# Sequence variants of a minibinder against tubulin-specific chaperone A-like isoform X1

The target was tubulin-specific chaperone A-like isoform X1 from Lineus longissimus.

Target sequence: MADTESQQKPDADKVKKIRIQTGVLKRVAKEKLSYAKQAEKETEQLQKMEADSSKCEHDIKLIRNCRDESTNMVRVVGRNLTQAHEKLVGIMREVEDDALVKETEEYKKMLEVLEEAKPALALEPY

Starting binder sequence: MDKLEKILREAAKEAIEEKASPEEAYKRLSRAIDRFLEENDDVDDDDVLELAFQFHRIVIYHAFR

The predicted pose of the binder on its target:
């Protein structure tokens, strides 16, 4: 009892789960945006190469295939992003009545990352 | 981060040797990262992202060479 009164600490397992899954969501959101930017970059590169008669067809085919795969990866990572978001929202619901967990920096970061991920979640729904 | 780099390099090498699809390679790299982060909580998320992206790009380029 005395330890409980003097040691009201947040559940360490819940805090760790929040920290880990927050990192996952942040990473996957950035990955989706990175592949989208890579596909745009490769499309621009491909357009320049196709307009340049000195570029060989093998190099053009390589960049075209890489661009197509970058585009596919936006879709692949997008599915993982949706799953990571749903998992983090689920964890948020599990701790919504836990005042000690909600005071942690990990919980506050989770809310921040949930907001930051919205542009990636909105990017061309898959 | 040196340990994570070695893990990801080996996973990318195996994916190339096995001719895994880019999607399968991404899944393998992602699983390796998840396992590493369960035991290592002091790494910068941006550094992990950049490293993973670099190795996955290598796998993509090898698939189409």
């Amino acid at each position: 009892m005395a330890d409980t009164e003097s040691q009201q600490k947040p559940d360490a397992d819940k805090v760790k789960k929040i920290r880990i899954q927050t990192g996952v969501l942040k990473r996957v959101a950035k990955e989706k945006l990175s592949y989208a930017k890579q596909a745009e970059k490769e499309t621009e590169q491909l357009q320049k190469m196709e307009a340049d008669s000195s570029k060989c067809e093998h190099d053009i085919k390589l960049i075209r295939n890489c661009r197509d795969e970058s585009t596919n990866m936006v879709r692949v990572v997008g599915r993982n992003l949706t799953q990571a978001h749903e998992k983090l929202v689920g964890i948020m619901r599990e701790v919504e009545d836990d005042a000690l967990v909600k005071e942690t920096e990990e919980y506050k970061k989770m809310l921040e990352v949930l907001e930051e991920a919205k542009p990636a979640l909105a990017l061309e729904p898959y | 981060m040196d340990k994570l780099e070695k893990i990801l390099r080996e996973a990318a090498k195996e994916a190339i040797e096995e001719k895994a699809s880019p999607e399968e390679a991404y899944k393998r790299l992602s699983r390796a990262i998840d396992r590493f982060l369960e035991e290592n909580d002091d790494v910068d998320d941006d550094d992990v992202l950049e490293l993973a992206f670099q190795f996955h790009r290598i796998v993509i380029y090898h698939a189409f060479r």

Every structure and outcome described here was computed, and none was measured in an experiment.

## Variant 1: R57M

The swap R57M, in binder helix 3, left predicted affinity about the same. Arginine and methionine both lay against target Q38, suggesting that this contact needed a long side chain more than a positive charge. The starting design remained the current lead.

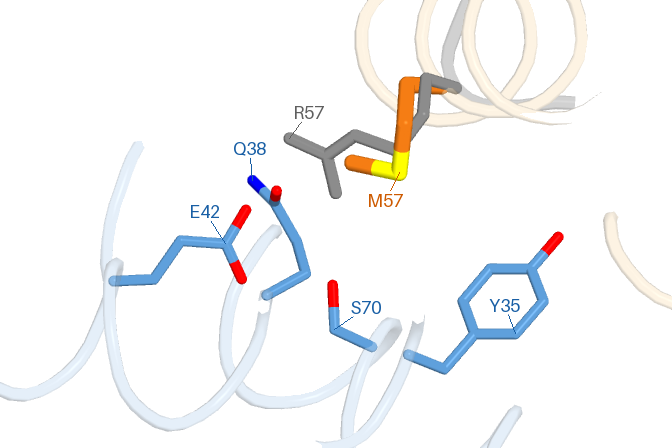
R57M, with the old side chain in gray, the new one in orange, and target Y35, Q38, E42 and S70 in blue. Throughout, dashed lines are the polar contacts of just the one model drawn; the text counts only contacts that most of the models share.

## Variant 2: D41L+D45Y

With D41L in a binder loop and D45Y in helix 3, predicted affinity was lower. L41 only grazed target R19, as D41 had, while Y45 lost the faint contact that D45 had made with target K26. Removing acids near these basic residues may have weakened electrostatic attraction, but the effects of the swaps could not be separated. Neither was kept.

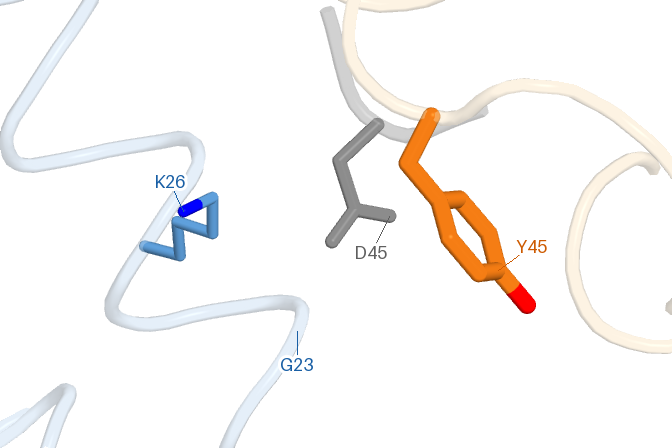
D45Y with target G23 and K26.

## Variant 3: Y26K

Y26K, in helix 2, left the design about as likely to bind, by the model. The tyrosine had hydrogen-bonded to target E31 and nestled against E31, M73 and V77. Lysine instead formed a salt bridge with E31 and leaned on target Y35, so a charge pair may have offset the lost hydrophobic contacts. The current lead retained Y26.

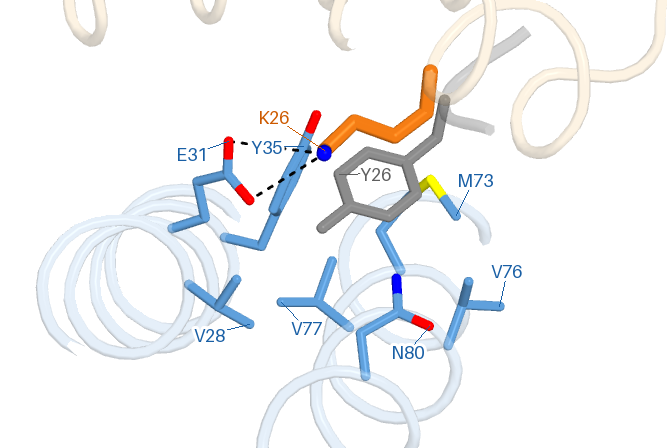
Y26K among target residues including E31, Y35, M73 and V77.

## Variant 4: D47A

D47A, in helix 3, raised predicted affinity. Neither residue made a lasting contact with the target, so the interface offered no direct explanation. Alanine favors helices more than aspartate does, and it may also have eased repulsion within this acidic stretch of the binder. The variant became the current lead.

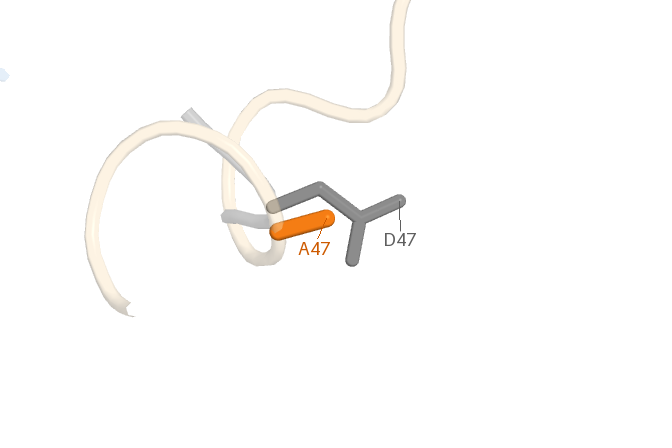
D47A, with no target residue near enough to be drawn.

## Variant 5: D45E

By the model, D45E in helix 3 made the design less likely to bind than the current lead. The swap preserved the charge and added a methylene group. Neither acid engaged the target consistently, leaving the decline unexplained by contacts, and D45 was retained.

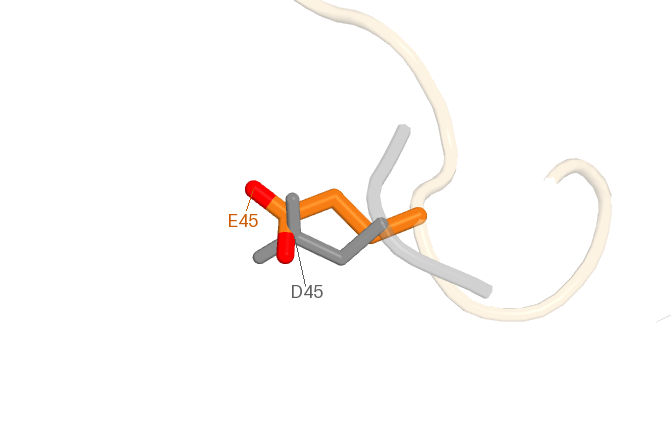
D45E, with no target residue within drawing distance.

## Variant 6: Y61M

The helix 3 swap Y61M lowered predicted affinity and was dropped. Both side chains only brushed target L62 and C66. A rigid aromatic ring may have suited this nonpolar patch better than methionine, but the contacts showed no difference and did not establish that a ring was required.

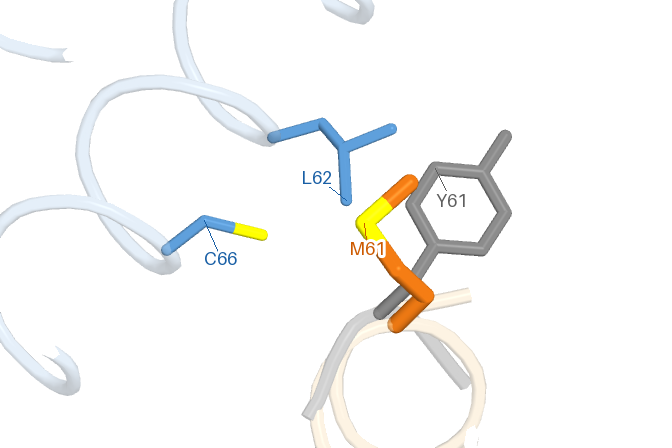
Y61M beside target L62 and C66.

## Variant 7: F64H

F64H, at the end of helix 3, made little difference to predicted affinity. Phenylalanine had rested against target N65, C66 and E69, whereas histidine kept only the contact with N65. The largely polar surroundings may explain why a smaller, more polar ring was tolerated. The current lead was unchanged.

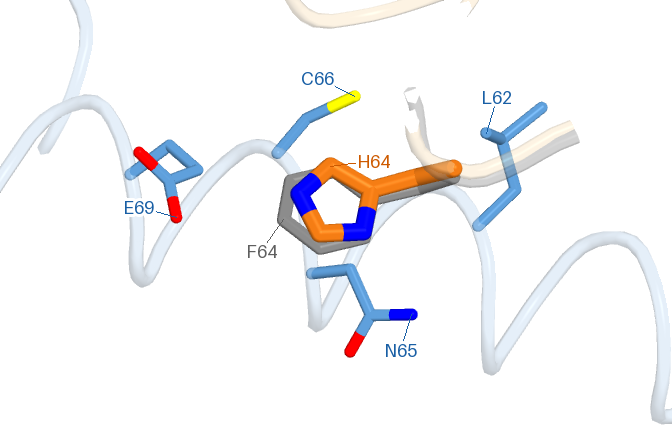
F64H with target L62, N65, C66 and E69.

## Variant 8: F53R+R57K

Combining F53R and R57K in helix 3 gave far lower predicted affinity. F53 had sat against target S34, Y35 and Q38. R53 stayed against S34 and Y35 and hydrogen-bonded to S34, but lost Q38, which K57 also scarcely reached. Elsewhere, binder I60 lost target C66, while binder Y26 gained a contact with target V76 and a hydrogen bond to N80.

These changes suggested that the binder had shifted, with new hydrogen bonds failing to make up for the missing aromatic ring or the looser hold on Q38. Neither swap was tested alone, and both were discarded.

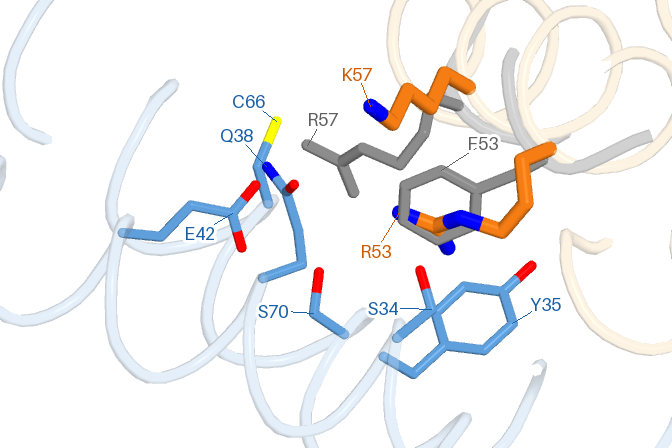
F53R+R57K with target residues including S34, Y35 and Q38.

## Variant 9: A63M

After the helix 3 swap A63M, predicted affinity was essentially unchanged. Neither alanine nor methionine settled against the target, so the extra nonpolar surface apparently went unused. The current lead kept A63.

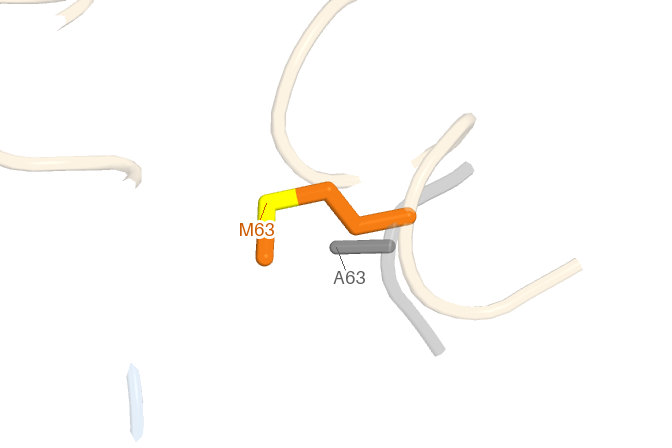
A63M, with no target residue close enough to show.

## Variant 10: P22A+F64H

Pairing P22A in helix 2 with F64H in helix 3 made the design more likely to bind, by the model. P22 had pressed against target E69, whereas A22 only skimmed E69 and M73. H64 lost the phenylalanine's contact with target C66, but lay against N65 and E69 and hydrogen-bonded to E69.

F64H alone had been neutral on the same lead and had lacked this bond. Replacing the proline may therefore have let the histidine and E69 meet, although an independent benefit of P22A remained possible. Both swaps entered the current lead.

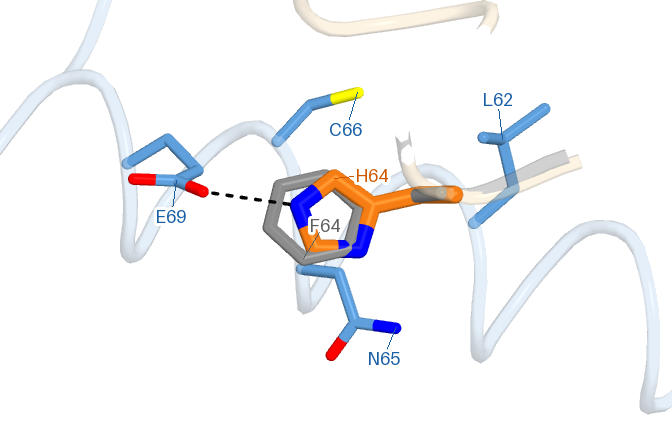
F64H shown against target L62, N65, C66 and E69.

## Variant 11: D41P

The loop swap D41P gave higher predicted affinity and was carried forward. In the preceding lead, D41 had formed a salt bridge with target R19, whereas proline made no persistent target contact. The contacts thus did not account for the gain. Proline restricts the backbone and may have steadied the loop leading into helix 3.

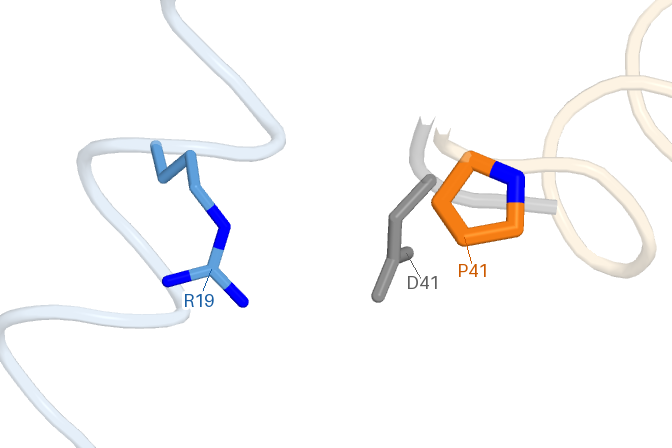
D41P with target R19.

## Variant 12: E23Y+Y26W

With E23Y+Y26W in helix 2, the design was less likely to bind, by the model. Y23 kept the contact with target V76, reached M73 and hydrogen-bonded to N80, but gave up the salt bridge to R79. W26 preserved the hydrogen bond to target E31 and the contacts with E31 and M73, but lost V77. Binder S30 gained hydrogen bonds to target R27, binder I33 also met R27, and binder Y61 left target L62.

The bulkier pair may have displaced the helices, costing more than the new contacts returned. Neither swap could be blamed individually, and neither was kept.

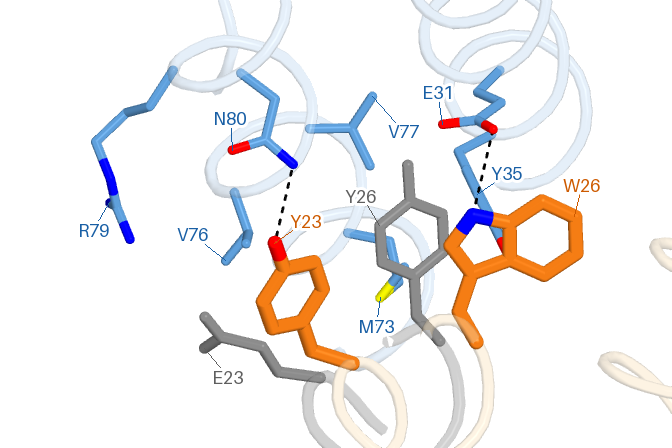
E23Y+Y26W with target residues including E31, M73, V76, V77, R79 and N80.

## Variant 13: E23Q+D46A+L49N+F53E

E23Q in helix 2, together with D46A+L49N+F53E in helix 3, sharply lowered predicted affinity. The binder could no longer be placed reliably on the target, so its new contacts were unknown. In the current lead, E23 had contacted target V76 and formed a salt bridge with R79, and D46 had paired with target K30. L49 had covered target R27, K30 and E31, and F53 had covered target S34, Y35 and Q38.

Removing the charge pairs while making the nonpolar residues polar probably dismantled much of the interface, though no single swap was isolated. The variant was discarded.

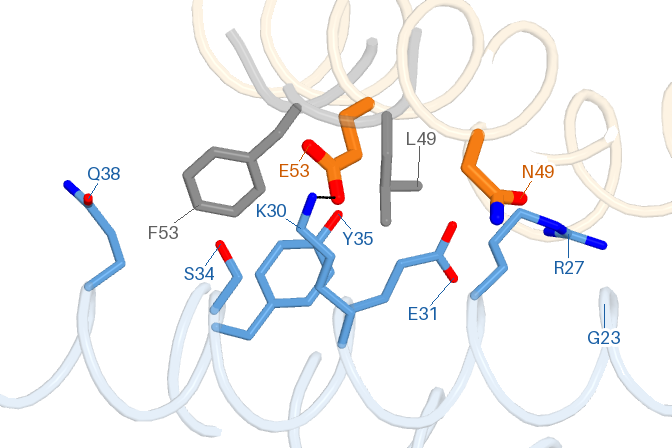
L49N+F53E with target residues including R27, K30, E31, S34, Y35 and Q38.

## Variant 14: D2E+D34E+R57M+A63M

D2E in helix 1, D34E in helix 2 and R57M+A63M in helix 3 together raised predicted affinity. M57 kept the contact with target Q38 and added Y35, while M63 lightly touched target E69. Binder position 2 had no stable target contact before or after. E34 lost the salt bridge that D34 had made with target R27, and the bridge between binder E23 and target R79 also disappeared.

Added nonpolar contact around Y35 may have outweighed these losses. However, R57M and A63M had each been neutral on earlier leads, so the credit belonged to the combination, which became the current lead.

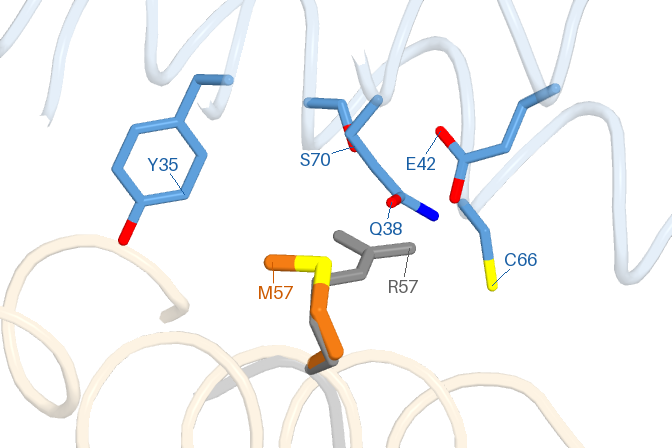
R57M with target Y35, Q38, E42, C66 and S70.

## Variant 15: D45E+R65Q

D45E in helix 3 and R65Q at the binder's C terminus left predicted affinity level with the current lead. E45 just reached target R27. Q65 settled against target L62, whereas arginine had only grazed H58 and L62. These peripheral contacts apparently added little, and the swaps were not adopted.

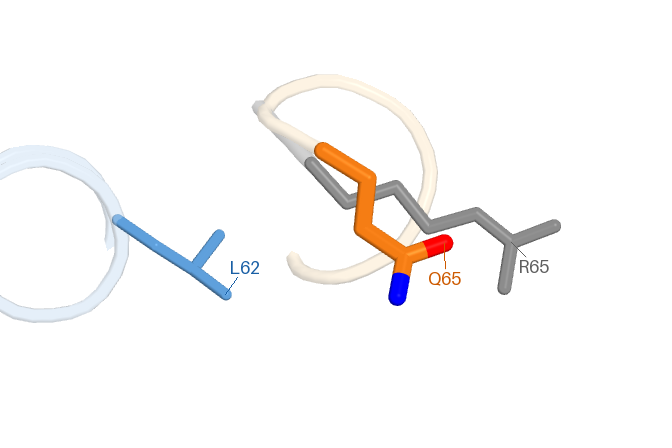
R65Q beside target L62.

## Variant 16: D45E+Y61R

The helix 3 pair D45E+Y61R was about as likely to bind as the current lead, by the model. E45 found no regular partner on the target, and R61 lay against target C66 where tyrosine had lain against L62. Arginine's long chain and flat end group may have stood in for the ring. Neither swap was retained.

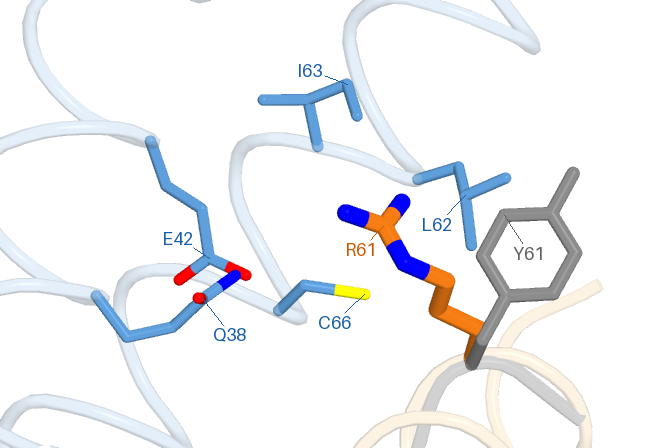
Y61R with target Q38, E42, L62, I63 and C66.

## Variant 17: D45E

Made alone on the current lead, D45E had no appreciable effect on predicted affinity and was not kept. Glutamate made a glancing contact with target R27 that aspartate had lacked, but no salt bridge. The same swap had been unfavorable in variant 5, suggesting that its effect depended on the rest of the binder.

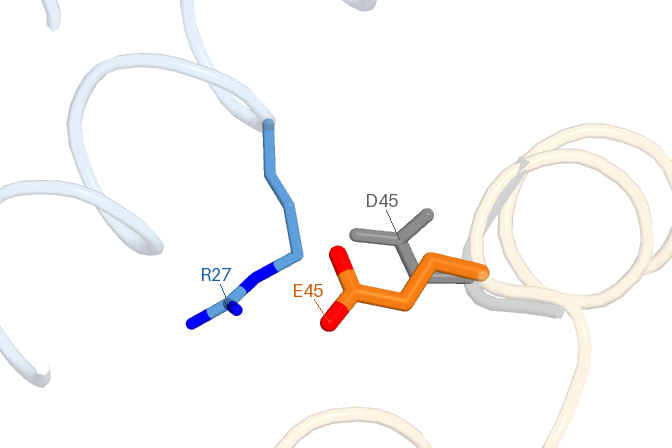
D45E with target R27.

## Variant 18: I7R+E17R

With I7R+E17R in helix 1, predicted affinity held steady. Neither position engaged the target consistently before or after, so the added positive charge seemed to be tolerated away from the interface. The current lead stood.

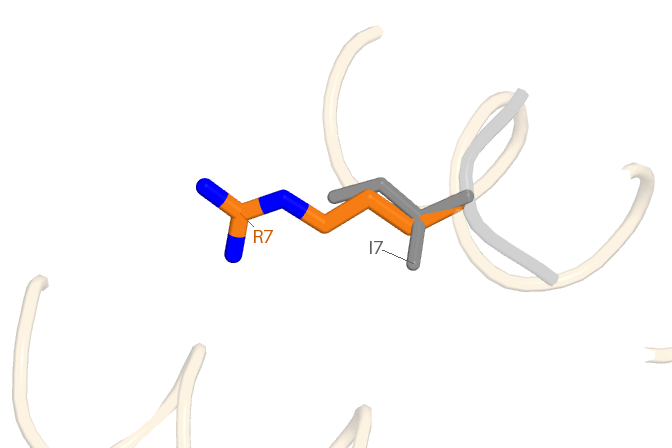
I7R, with no target residue near enough to appear.

## The final design

The best design was variant 14, which carried D2E+P22A+D34E+D41P+D47A+R57M+A63M+F64H. Its predicted affinity was far higher than that of the starting design, and its interface was modelled with confidence.

Final binder sequence: MEKLEKILREAAKEAIEEKASAEEAYKRLSRAIERFLEENPDVDDDAVLELAFQFHMIVIYHMHR

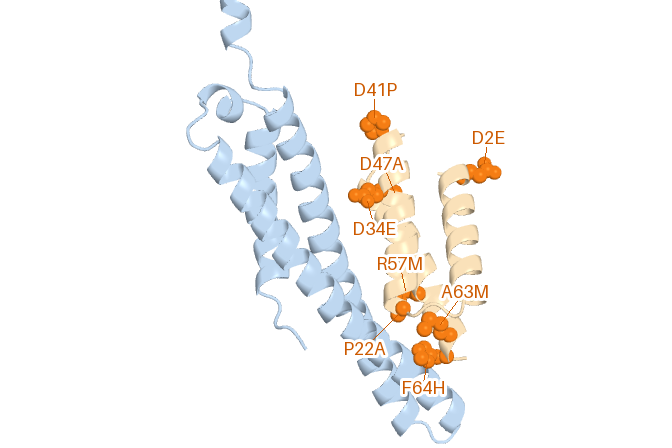
The final complex, with the target in pale blue, the binder in pale orange, and side chains that differ from the start as orange spheres.

## What the predictions favored against this target

The predictions favored a largely nonpolar stripe along binder helix 3. L49 covered target R27, K30 and E31, F53 and M57 met target Y35 and Q38, and I60 lay against target C66 and E69. From helix 2, L37 contacted target R27 and E23 contacted target V76. Many of these target residues are polar at their tips, but their carbon chains and rings can still support hydrophobic packing.

Rings capable of hydrogen bonding suited the neighboring positions: binder Y26 paired with target E31, H56 with target Y35, and H64, in the presence of A22, with target E69. Binder D46 supplied an acid for target K30. Lysine was tolerated at binder position 26 and arginine at 61, whereas methionine at 61 was disfavored. Outside the contact surface, the model preferred proline at 41 and alanine at 47, possibly because they supported the binder's fold.

The predictions argued most strongly against the combinations that put a charge in place of F53, and also against E23Y+Y26W and D41L+D45Y. Lengthening D45 to glutamate never helped. Salt bridges to target R19, R27 and R79 were all lost in variants with higher predicted affinity, so the model appeared to favor preserving the nonpolar and aromatic contacts around target Y35 over keeping every peripheral charge pair.